# Side-chain choices in a nanobody against a tautomerase

The target is a tautomerase enzyme from the Terrabacteria group.

Target sequence: MPLIQVDLKRSVFKDKGKEISSAIHNSLVAGLGMDTTDLFQVFRPHDEGEIIFSPTYGNRDRHDLIIIRITMVNMFSLEQKKKTYKELTKRLVDIGIRRDDILVCVVENSTENWSLGEREV

Starting nanobody, numbered sequentially along the chain: EVQLLESGGGLVQPGGSLRLSCAASGFTFSKYMTSWVRQAPGKGPEWVSGINGKGDVTYYARSVKGRFTISRDNSKNTLYLQMNSLRAEDTAVYYCARHAHISPWLMARGGPDYRGQGTLVTVSS

The two are predicted to dock like this:
């Protein structure tokens, strides 16, 4: 159950938010083998000046940075993660997001750190 | 009607290897996500590894990544766990498990709809 948090410019969200949501979901399905119904995304649109970043760090050319934080259980291989990163880049570029504007960060934790609203036994 | 029968447990020295098997019957094996769950003495159950119905996507707990390999043979209705580089902390009863869903995180967190009686693995000098 990956939990997705996306920080981006408000105008990008208004223009491409639906396509960005689909690109992220389809990338996780293709790369991690995620269930297509396992969809948990929070979009956080920001006004001018609220996303502060280096335009050039790591020899990049950033204009409208999109930050994709993926919190998930530590159960996936390095190869599955690398495939996911490639799928994310391909699908986001295909909808007009600049390659250098994509920043992905994976945060992993243990299964014991997740709760879906506990049920009585 | 659903049956899961584990075998292959035993006593092994640290650094050694074991291969566990699970014979499945009473359901269409290839349609179900399956996993290995272990329970050490005095501890709660711990999910170890899982595999999708087709067998081409695998998942591992951090504590066993790089040492354990899950696989399945759908023509023989059998789930496997190859355990290498065994450590004392791998000592546990290992259970074969079936899941009602195809979500890998629910497999790891949400517990199985069926499990076997287990096979004991002891890692000791």
């Amino acid at each position: 159950m990956p939990l997705i948090q996306v920080d981006l410019k408000r105008s990008v969200f208004k223009d491409k938010g639906k396509e960005i949501s689909s690109a992220i979901h389809n990338s996780l399905v293709a790369g991690l083998g995620m269930d297509t119904t396992d969809l948990f995304q929070v979009f956080r649109p920001h006004d001018e000046g609220e996303i502060i970043f280096s335009p050039t760090y790591g020899n990049r050319d950033r204009h409208d940075l999109i930050i994709i934080r993926i919190t998930m259980v530590n159960m996936f291989s390095l190869e599955q993660k690398k495939k996911t990163y490639k799928e994310l880049t391909k699908r986001l570029v295909d909808i007009g997001i600049r390659r250098d504007d994509i920043l992905v960060c994976v945060v992993e934790n243990s299964t014991e750190n997740w709760s879906l609203g506990e049920r009585e036994v | 009607e659903v049956q899961l029968l584990e075998s292959g447990g035993g006593l092994v020295q640290p650094g050694g290897s074991l291969r566990l098997s699970c014979a499945a019957s009473g359901f269409t094996f290839s349609k179900y996500m399956t996993s290995w769950v272990r329970q050490a003495p005095g501890k709660g159950p711990e999910w170890v590894s899982g595999i999708n119905g087709k067998g081409d996507v695998t998942y591992y707990a951090r504590s066993v990544k790089g040492r354990f390999t899950i696989s399945r043979d759908n023509s023989k209705n059998t789930l496997y766990l190859q355990m290498n580089s065994l450590r004392a902390e791998d000592t546990a009863v290992y259970y074969c498990a079936r899941h009602a869903h195809i979500s890998p995180w629910l497999m790891a967190r949400g517990g199985p709809d069926y499990r076997g009686q287990g096979t004991l693995v002891t890692v000791s000098s």

All structures and outcomes here are computed predictions, with no experimental confirmation.

## Tyr59Leu

Q: What happens when Tyr59, in the binder's CDR2 loop, becomes leucine?

A: Predicted binding is weaker than for the starting design, which remains the reference. Leucine is hydrophobic but lacks tyrosine's ring and hydroxyl. Neither design is placed reliably on the target, so contacts cannot explain the difference.

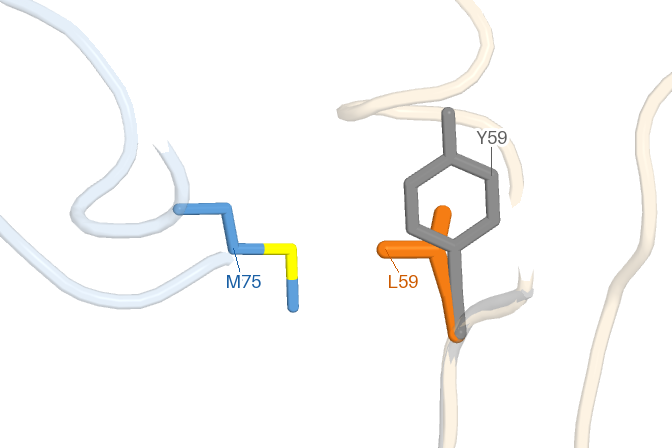
Tyr59Leu near target Met75, with the old binder laid onto the new pose, the old side chain in gray, the new one in orange and the target in blue. In every panel, a dashed line is a polar contact in that particular model; the description keeps to bonds found in a majority of the models.

## Ile102Pro and Ala108Gly

Q: How does the binder respond to Ile102Pro and Ala108Gly together in CDR3?

A: Computed binding goes down, and both mutations are dropped. Proline restricts a backbone while glycine loosens it, so either could disturb the loop, but there is no trustworthy complex before or after to show this.

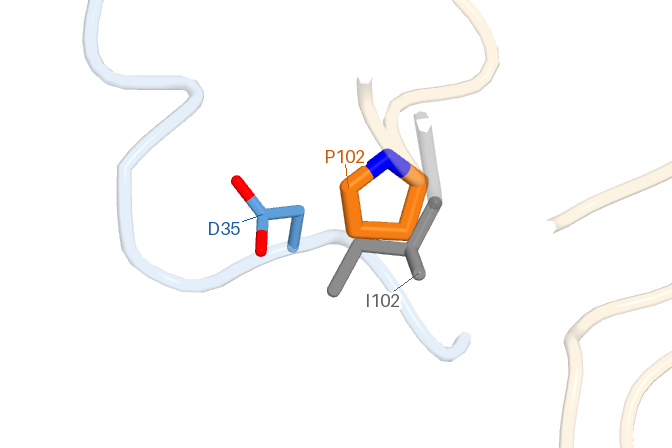
Ile102Pro shown with target Asp35.

## Tyr59Met

Q: How does flexible methionine compare with tyrosine at binder position 59?

A: Tyr59Met makes predicted binding weaker, so tyrosine stays. Both nonaromatic replacements have now lost ground, hinting that the ring or its hydroxyl is useful, although the binder's placement is still too uncertain to say why.

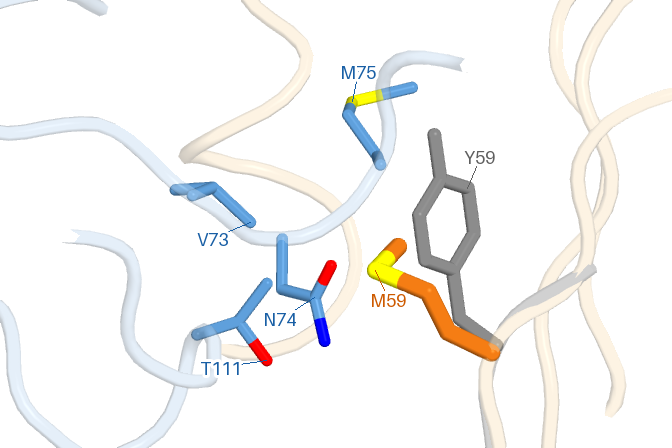
Tyr59Met with target Val73, Asn74, Met75 and Thr111, the old binder overlaid on the new pose.

## Trp105Phe

Q: What does Trp105Phe, a change to a smaller aromatic side chain in CDR3, do?

A: Predicted binding is far stronger, and this variant becomes the reference. With tryptophan, the binder had no dependable placement. Now Phe105 settles against target Met1, Val73, Trp114 and Leu116, a hydrophobic cluster well suited to a nonpolar ring. Tryptophan's double ring may simply be too bulky to fit there.

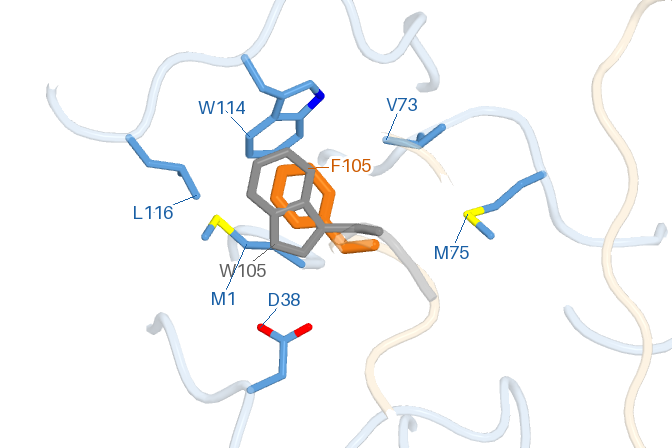
Trp105Phe among target Met1, Asp38, Val73, Met75, Trp114 and Leu116.

## Ser103Gly

Q: What follows when Ser103Gly removes a small polar side chain from CDR3?

A: Computed binding goes down sharply, so serine is kept. Ser103 rests against target Asp35 in the reference, whereas the glycine variant has no well-defined position on the target. Losing a hydroxyl beside an acidic residue could be responsible, as could extra flexibility so close to the binder's Phe105.

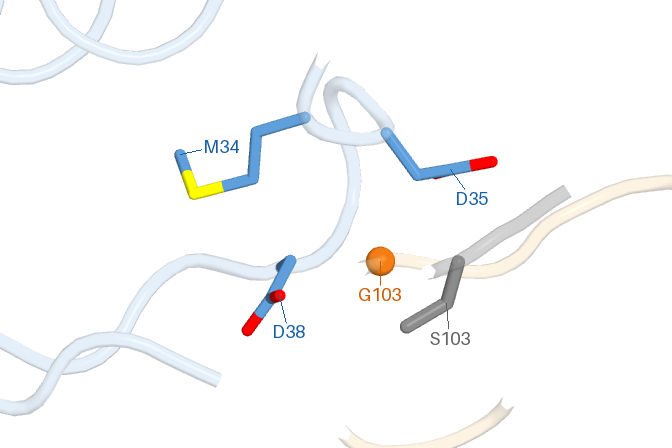
Ser103Gly beside target Met34, Asp35 and Asp38.

## Ala108Asn and Arg109Leu

Q: How do the neighboring CDR3 mutations Ala108Asn and Arg109Leu fare together?

A: Predicted binding is much weaker, and the reference stands. Ala108 lay against target Met75, while Asn108 instead touches and hydrogen-bonds to target Thr111. Arg109 contacted target Thr111 and Trp114, hydrogen-bonded to the Trp114 backbone and formed a salt bridge with Glu118. Leu109 offers only packing, on target Thr111 and Leu116. The new contacts apparently fail to replace the old, though neither mutation can be blamed alone.

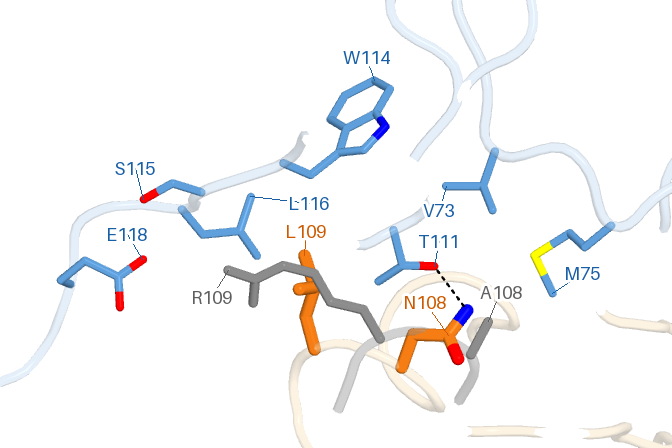
Ala108Asn and Arg109Leu with target Met75, Thr111, Trp114, Leu116 and Glu118.

## Phe105Leu

Q: What is the effect of Phe105Leu, which trades the binder's ring for a branched side chain?

A: Computed binding goes down steeply, and phenylalanine stays. Where Phe105 met target Met1, Val73, Trp114 and Leu116, the leucine variant cannot be positioned with any certainty. Hydrophobicity alone seems insufficient, and the cluster probably calls for more reach or a flatter shape.

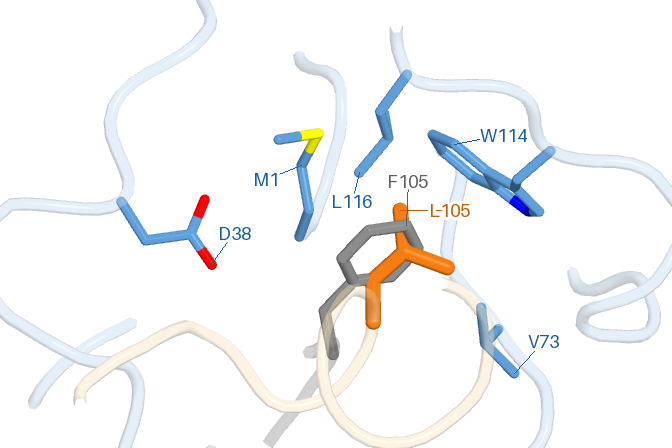
Phe105Leu with target Met1, Asp38, Val73, Trp114 and Leu116.

## Ala108Met

Q: What happens when Ala108Met lengthens a nonpolar side chain in CDR3?

A: Predicted binding becomes far weaker, so alanine is retained. Met108 keeps the contact with target Met75 and adds Val73 and Thr111, but the binder's Arg109 loses its packing against target Thr111 and Trp114. The longer side chain appears to crowd its neighbor, so contacts gained at one position may be paid for at the next.

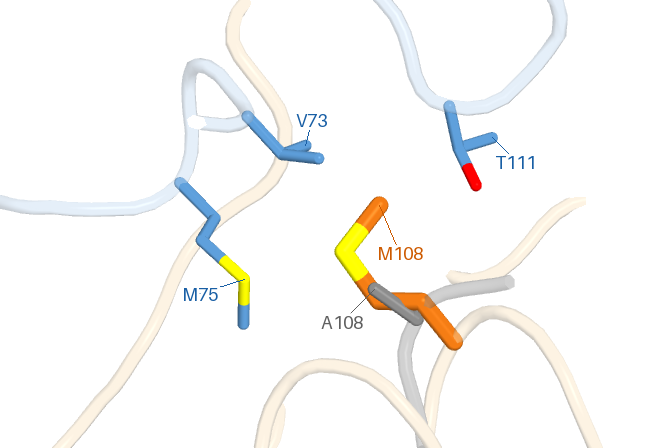
Ala108Met beside target Val73, Met75 and Thr111.

## Pro104Ala and Leu106Lys

Q: What comes of Pro104Ala and Leu106Lys, on either side of the binder's Phe105?

A: Computed binding goes down a long way, and neither is kept. Pro104 touched target Met34 and Met75, but alanine reaches only Met75. Leu106 grazed target Leu116, and lysine finds no lasting partner.

Elsewhere, binder Tyr59 loses its hydrogen bond to the target Leu32 backbone, while binder Ala108 and Arg109 stop packing against target Met75 and Trp114, respectively. Proline may help hold the loop in shape, but its removal cannot be separated from the added charge.

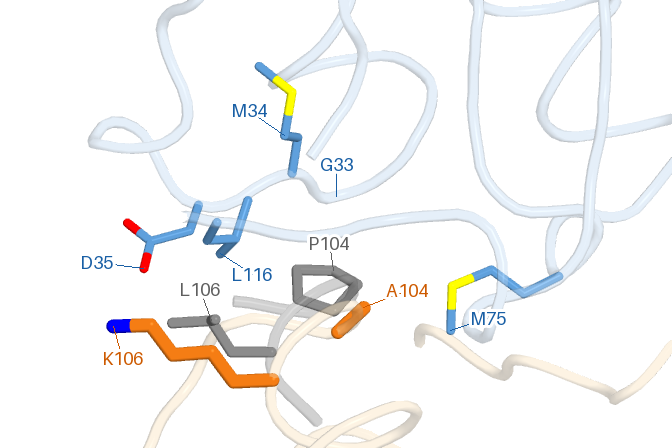
Pro104Ala and Leu106Lys with target Gly33, Met34, Asp35, Met75 and Leu116.

## Tyr59Phe and Arg109Asp

Q: What if Tyr59Phe removes a hydroxyl in CDR2 while Arg109Asp reverses a charge in CDR3?

A: Predicted binding is much weaker, and the pair is discarded. In the reference, Tyr59 hydrogen-bonds to the target backbone at Leu32 and Gly33 and lies against Met75 and Phe76. Phenylalanine cannot make those bonds, and aspartate might be repelled by target Glu118, arginine's salt-bridge partner. Either could matter, but the variant yields no reliable complex to inspect.

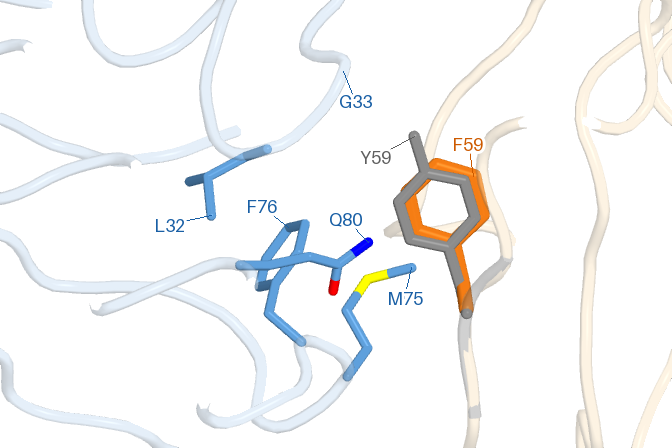
Tyr59Phe with target Leu32, Gly33, Met75, Phe76 and Gln80, the variant overlaid on the earlier pose.

## Tyr59Thr and Arg109Lys

Q: How does the binder do with Tyr59Thr and Arg109Lys, which preserve a hydroxyl and a positive charge?

A: Computed binding goes down heavily, leaving the reference unchanged. The binder sits differently on the target. Thr59 touches target Asn74 and Met75 without tyrosine's bonds to the backbone, and Lys109 holds none of arginine's contacts. Side-chain length and shape probably matter, though the two effects are entangled.

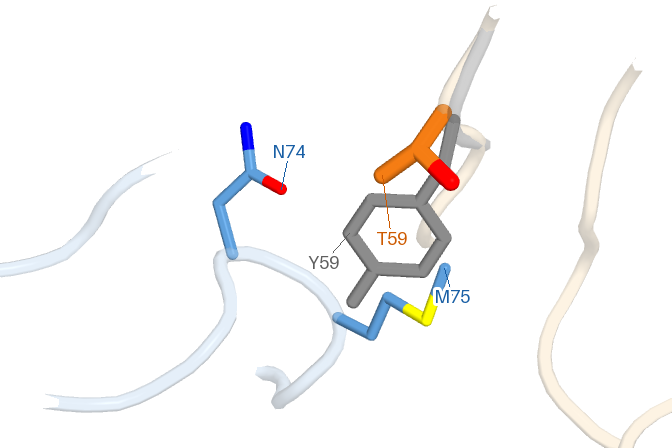
Tyr59Thr near target Asn74 and Met75, the old binder overlaid on the new pose.

## Ile102Lys

Q: What does Ile102Lys, which adds a positive charge to CDR3, do?

A: Computed binding goes up, making this the new reference. Ile102 pressed against target Asp35, which lysine only brushes. Binder Ser103 gains a hydrogen bond to target Asp38. Binder Arg109 picks up target Leu116 while giving up its packing on Trp114 and its salt bridge to Glu118, so that bridge looks dispensable. The benefit may come from removing a bulky, branched group beside an acidic residue and letting the loop resettle.

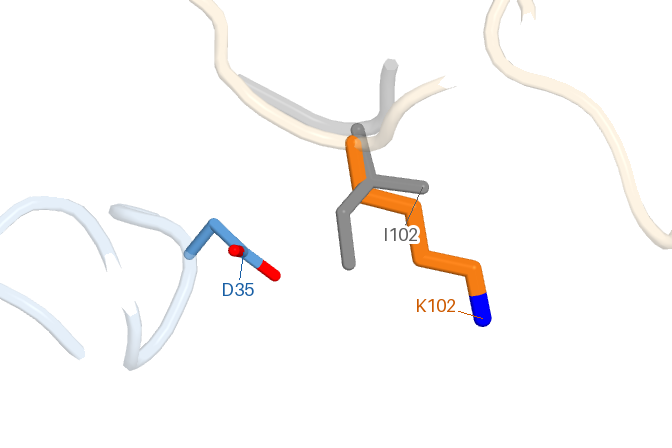
Ile102Lys next to target Asp35.

## Lys102Gly

Q: What happens when Lys102Gly removes that binder side chain altogether?

A: Predicted binding is weaker, so lysine stays. Glycine skims target Asp35, as lysine did, and also Gly33. Binder Pro104 gains a contact with target Met75, but Ser103 loses its hydrogen bond to target Asp38. A more flexible backbone may hold the serine less well.

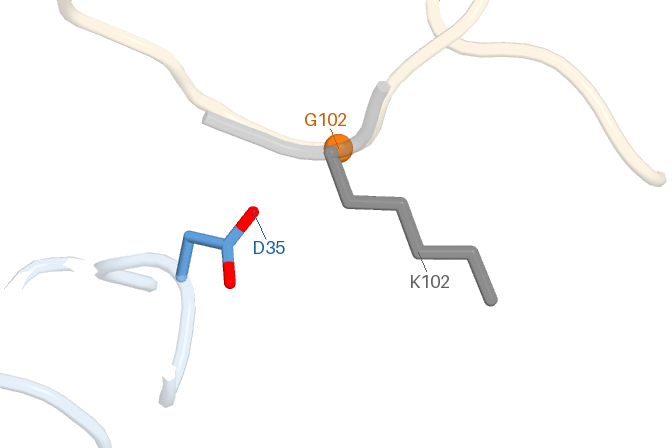
Lys102Gly next to target Asp35.

## Phe105Met

Q: How does methionine compare with phenylalanine at binder position 105?

A: With Phe105Met, computed binding goes down, though less than with leucine, and the mutation is dropped. Methionine keeps target Met1, Val73 and Trp114, adds Pro2 and Met72, and loses Leu116. Its long chain seems able to enter the cluster without filling it as a rigid ring does.

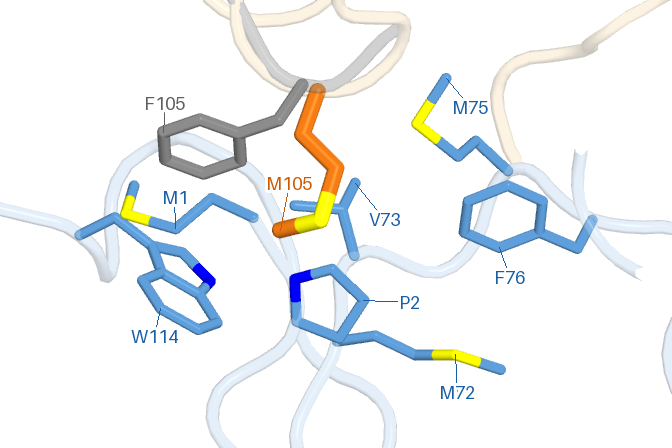
Phe105Met among target Met1, Pro2, Met72, Val73 and Trp114.

## Phe105Ser

Q: What about Phe105Ser, which puts a small polar residue at the same site?

A: Predicted binding is far weaker, and Phe105 remains. Serine touches target Met1 and hydrogen-bonds to its backbone, but no longer reaches Val73, Trp114 or Leu116. Binder Pro104 and Arg109 gain packing on target Met75 and Trp114, respectively. These additions apparently cannot make up for vacating the hydrophobic cluster.

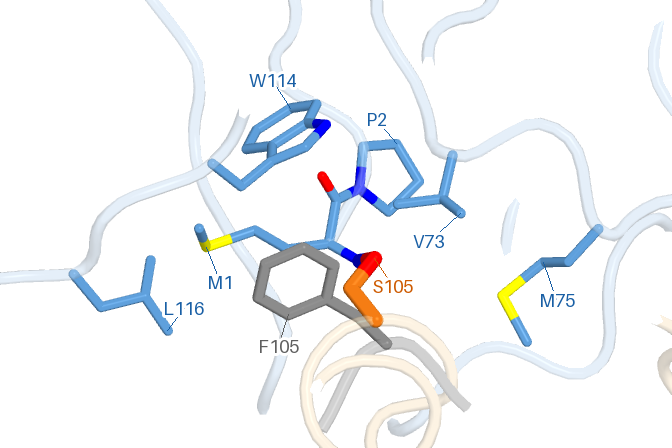
Phe105Ser with target Met1, Pro2, Val73, Met75, Trp114 and Leu116.

## Val57Phe and Pro112Tyr

Q: What results from adding aromatic rings through Val57Phe in CDR2 and Pro112Tyr in CDR3?

A: Predicted binding is stronger, and both mutations enter the reference. Val57 made only glancing contact with target Leu32 and Gln80, whereas Phe57 lies against Leu32 and Gly33, where a broad ring can cover more surface. Position 112 has no persistent target contact before or after. The contacts point toward Phe57, but neither mutation is tested alone, and Tyr112 could act through the loop's shape.

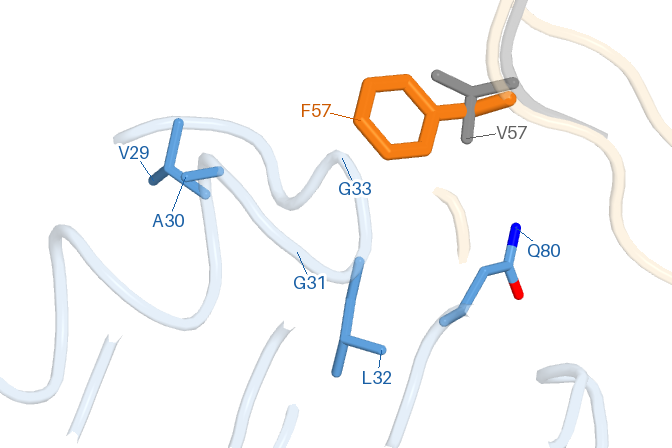
Val57Phe beside target Val29, Ala30, Gly31, Leu32, Gly33 and Gln80.

## Phe57Leu and Tyr59Asp

Q: How do Phe57Leu and Tyr59Asp fare together in CDR2?

A: Computed binding goes down greatly, and neither is carried forward. Phe57 covered target Leu32 and Gly33, while Tyr59 bonded to the Leu32 backbone and leaned on Met75 and Phe76. The variant has no credible placement. A charged aspartate would plausibly suit this nonpolar patch poorly, although losing the ring at 57 may also contribute.

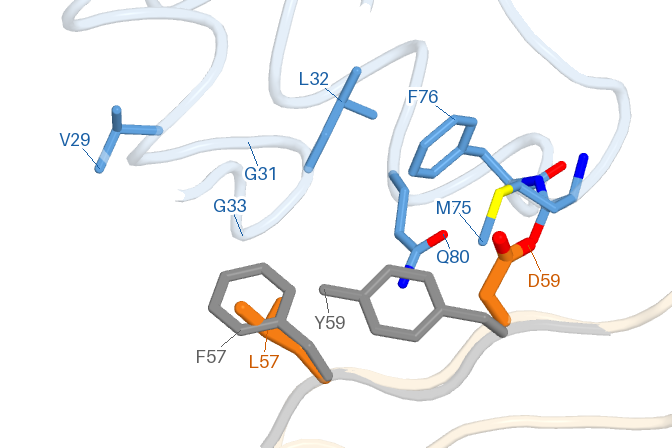
Phe57Leu and Tyr59Asp with target Leu32, Gly33, Met75, Phe76 and Gln80, the variant overlaid on the earlier pose.

## Lys102Ala

Q: What happens when Lys102Ala trims this CDR3 side chain to a methyl group?

A: Predicted binding is about the same, and the reference keeps lysine. In this background both residues rest against target Asp35, and with alanine, binder Pro104 also touches target Met75. The positive charge therefore seems unnecessary. Lysine and alanine may work alike because they avoid both isoleucine's branching and glycine's looseness.

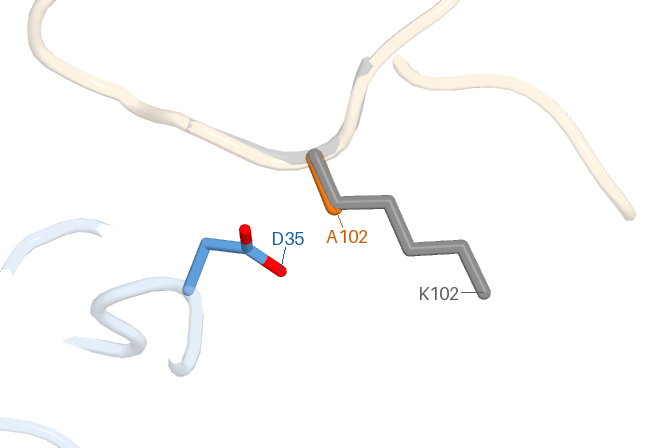
Lys102Ala next to target Asp35.

## What this target wants from a binder

The best design overall carries Val57Phe, Ile102Lys, Trp105Phe and Pro112Tyr, and its predicted binding is far stronger than that of the start.

Final sequence: EVQLLESGGGLVQPGGSLRLSCAASGFTFSKYMTSWVRQAPGKGPEWVSGINGKGDFTYYARSVKGRFTISRDNSKNTLYLQMNSLRAEDTAVYYCARHAHKSPFLMARGGYDYRGQGTLVTVSS

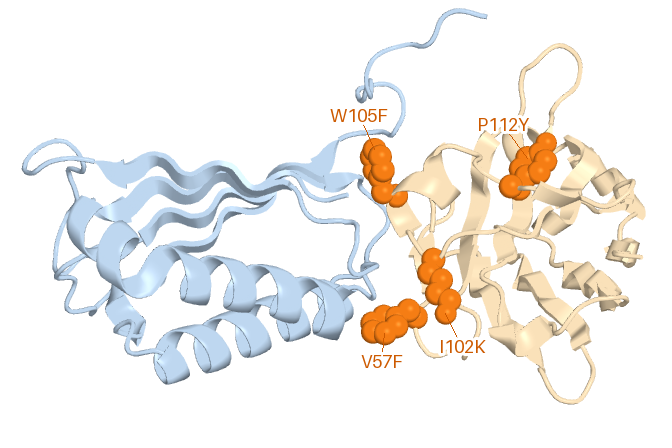
The final complex, with the target in pale blue, the binder in pale orange and the side chains that differ from the start as orange spheres.

In CDR3, the predictions most clearly favor phenylalanine at 105, against target Met1, Val73, Trp114 and Leu116. Methionine is a poorer substitute, and tryptophan, leucine and serine are much poorer. They also favor Ser103 for its hydrogen bond to target Asp38, a small alanine at 108 against target Met75, and lysine or alanine at 102. Pro104, on target Met34, and Arg109, bonded to the target Trp114 backbone, look worth keeping, although they are changed only in pairs of mutations.

In CDR2, the predictions favor tyrosine at 59, which combines a hydrogen bond to the target Leu32 backbone with packing on Met75 and Phe76, and probably an aromatic ring at 57. Untested binder positions complete the confidently modelled interface: Thr58 bonds through its backbone to target Gln80, and framework residues Trp47, Tyr60, Arg62 and Lys65 line the target loop from Asn74 to Phe76.

The predictions argue against glycine at binder positions 102 and 103, added bulk at 108, and replacing Tyr59 or Phe105. They appear to favor rings sized to the target's hydrophobic patches, with neighbors that leave room and hold the loop in shape.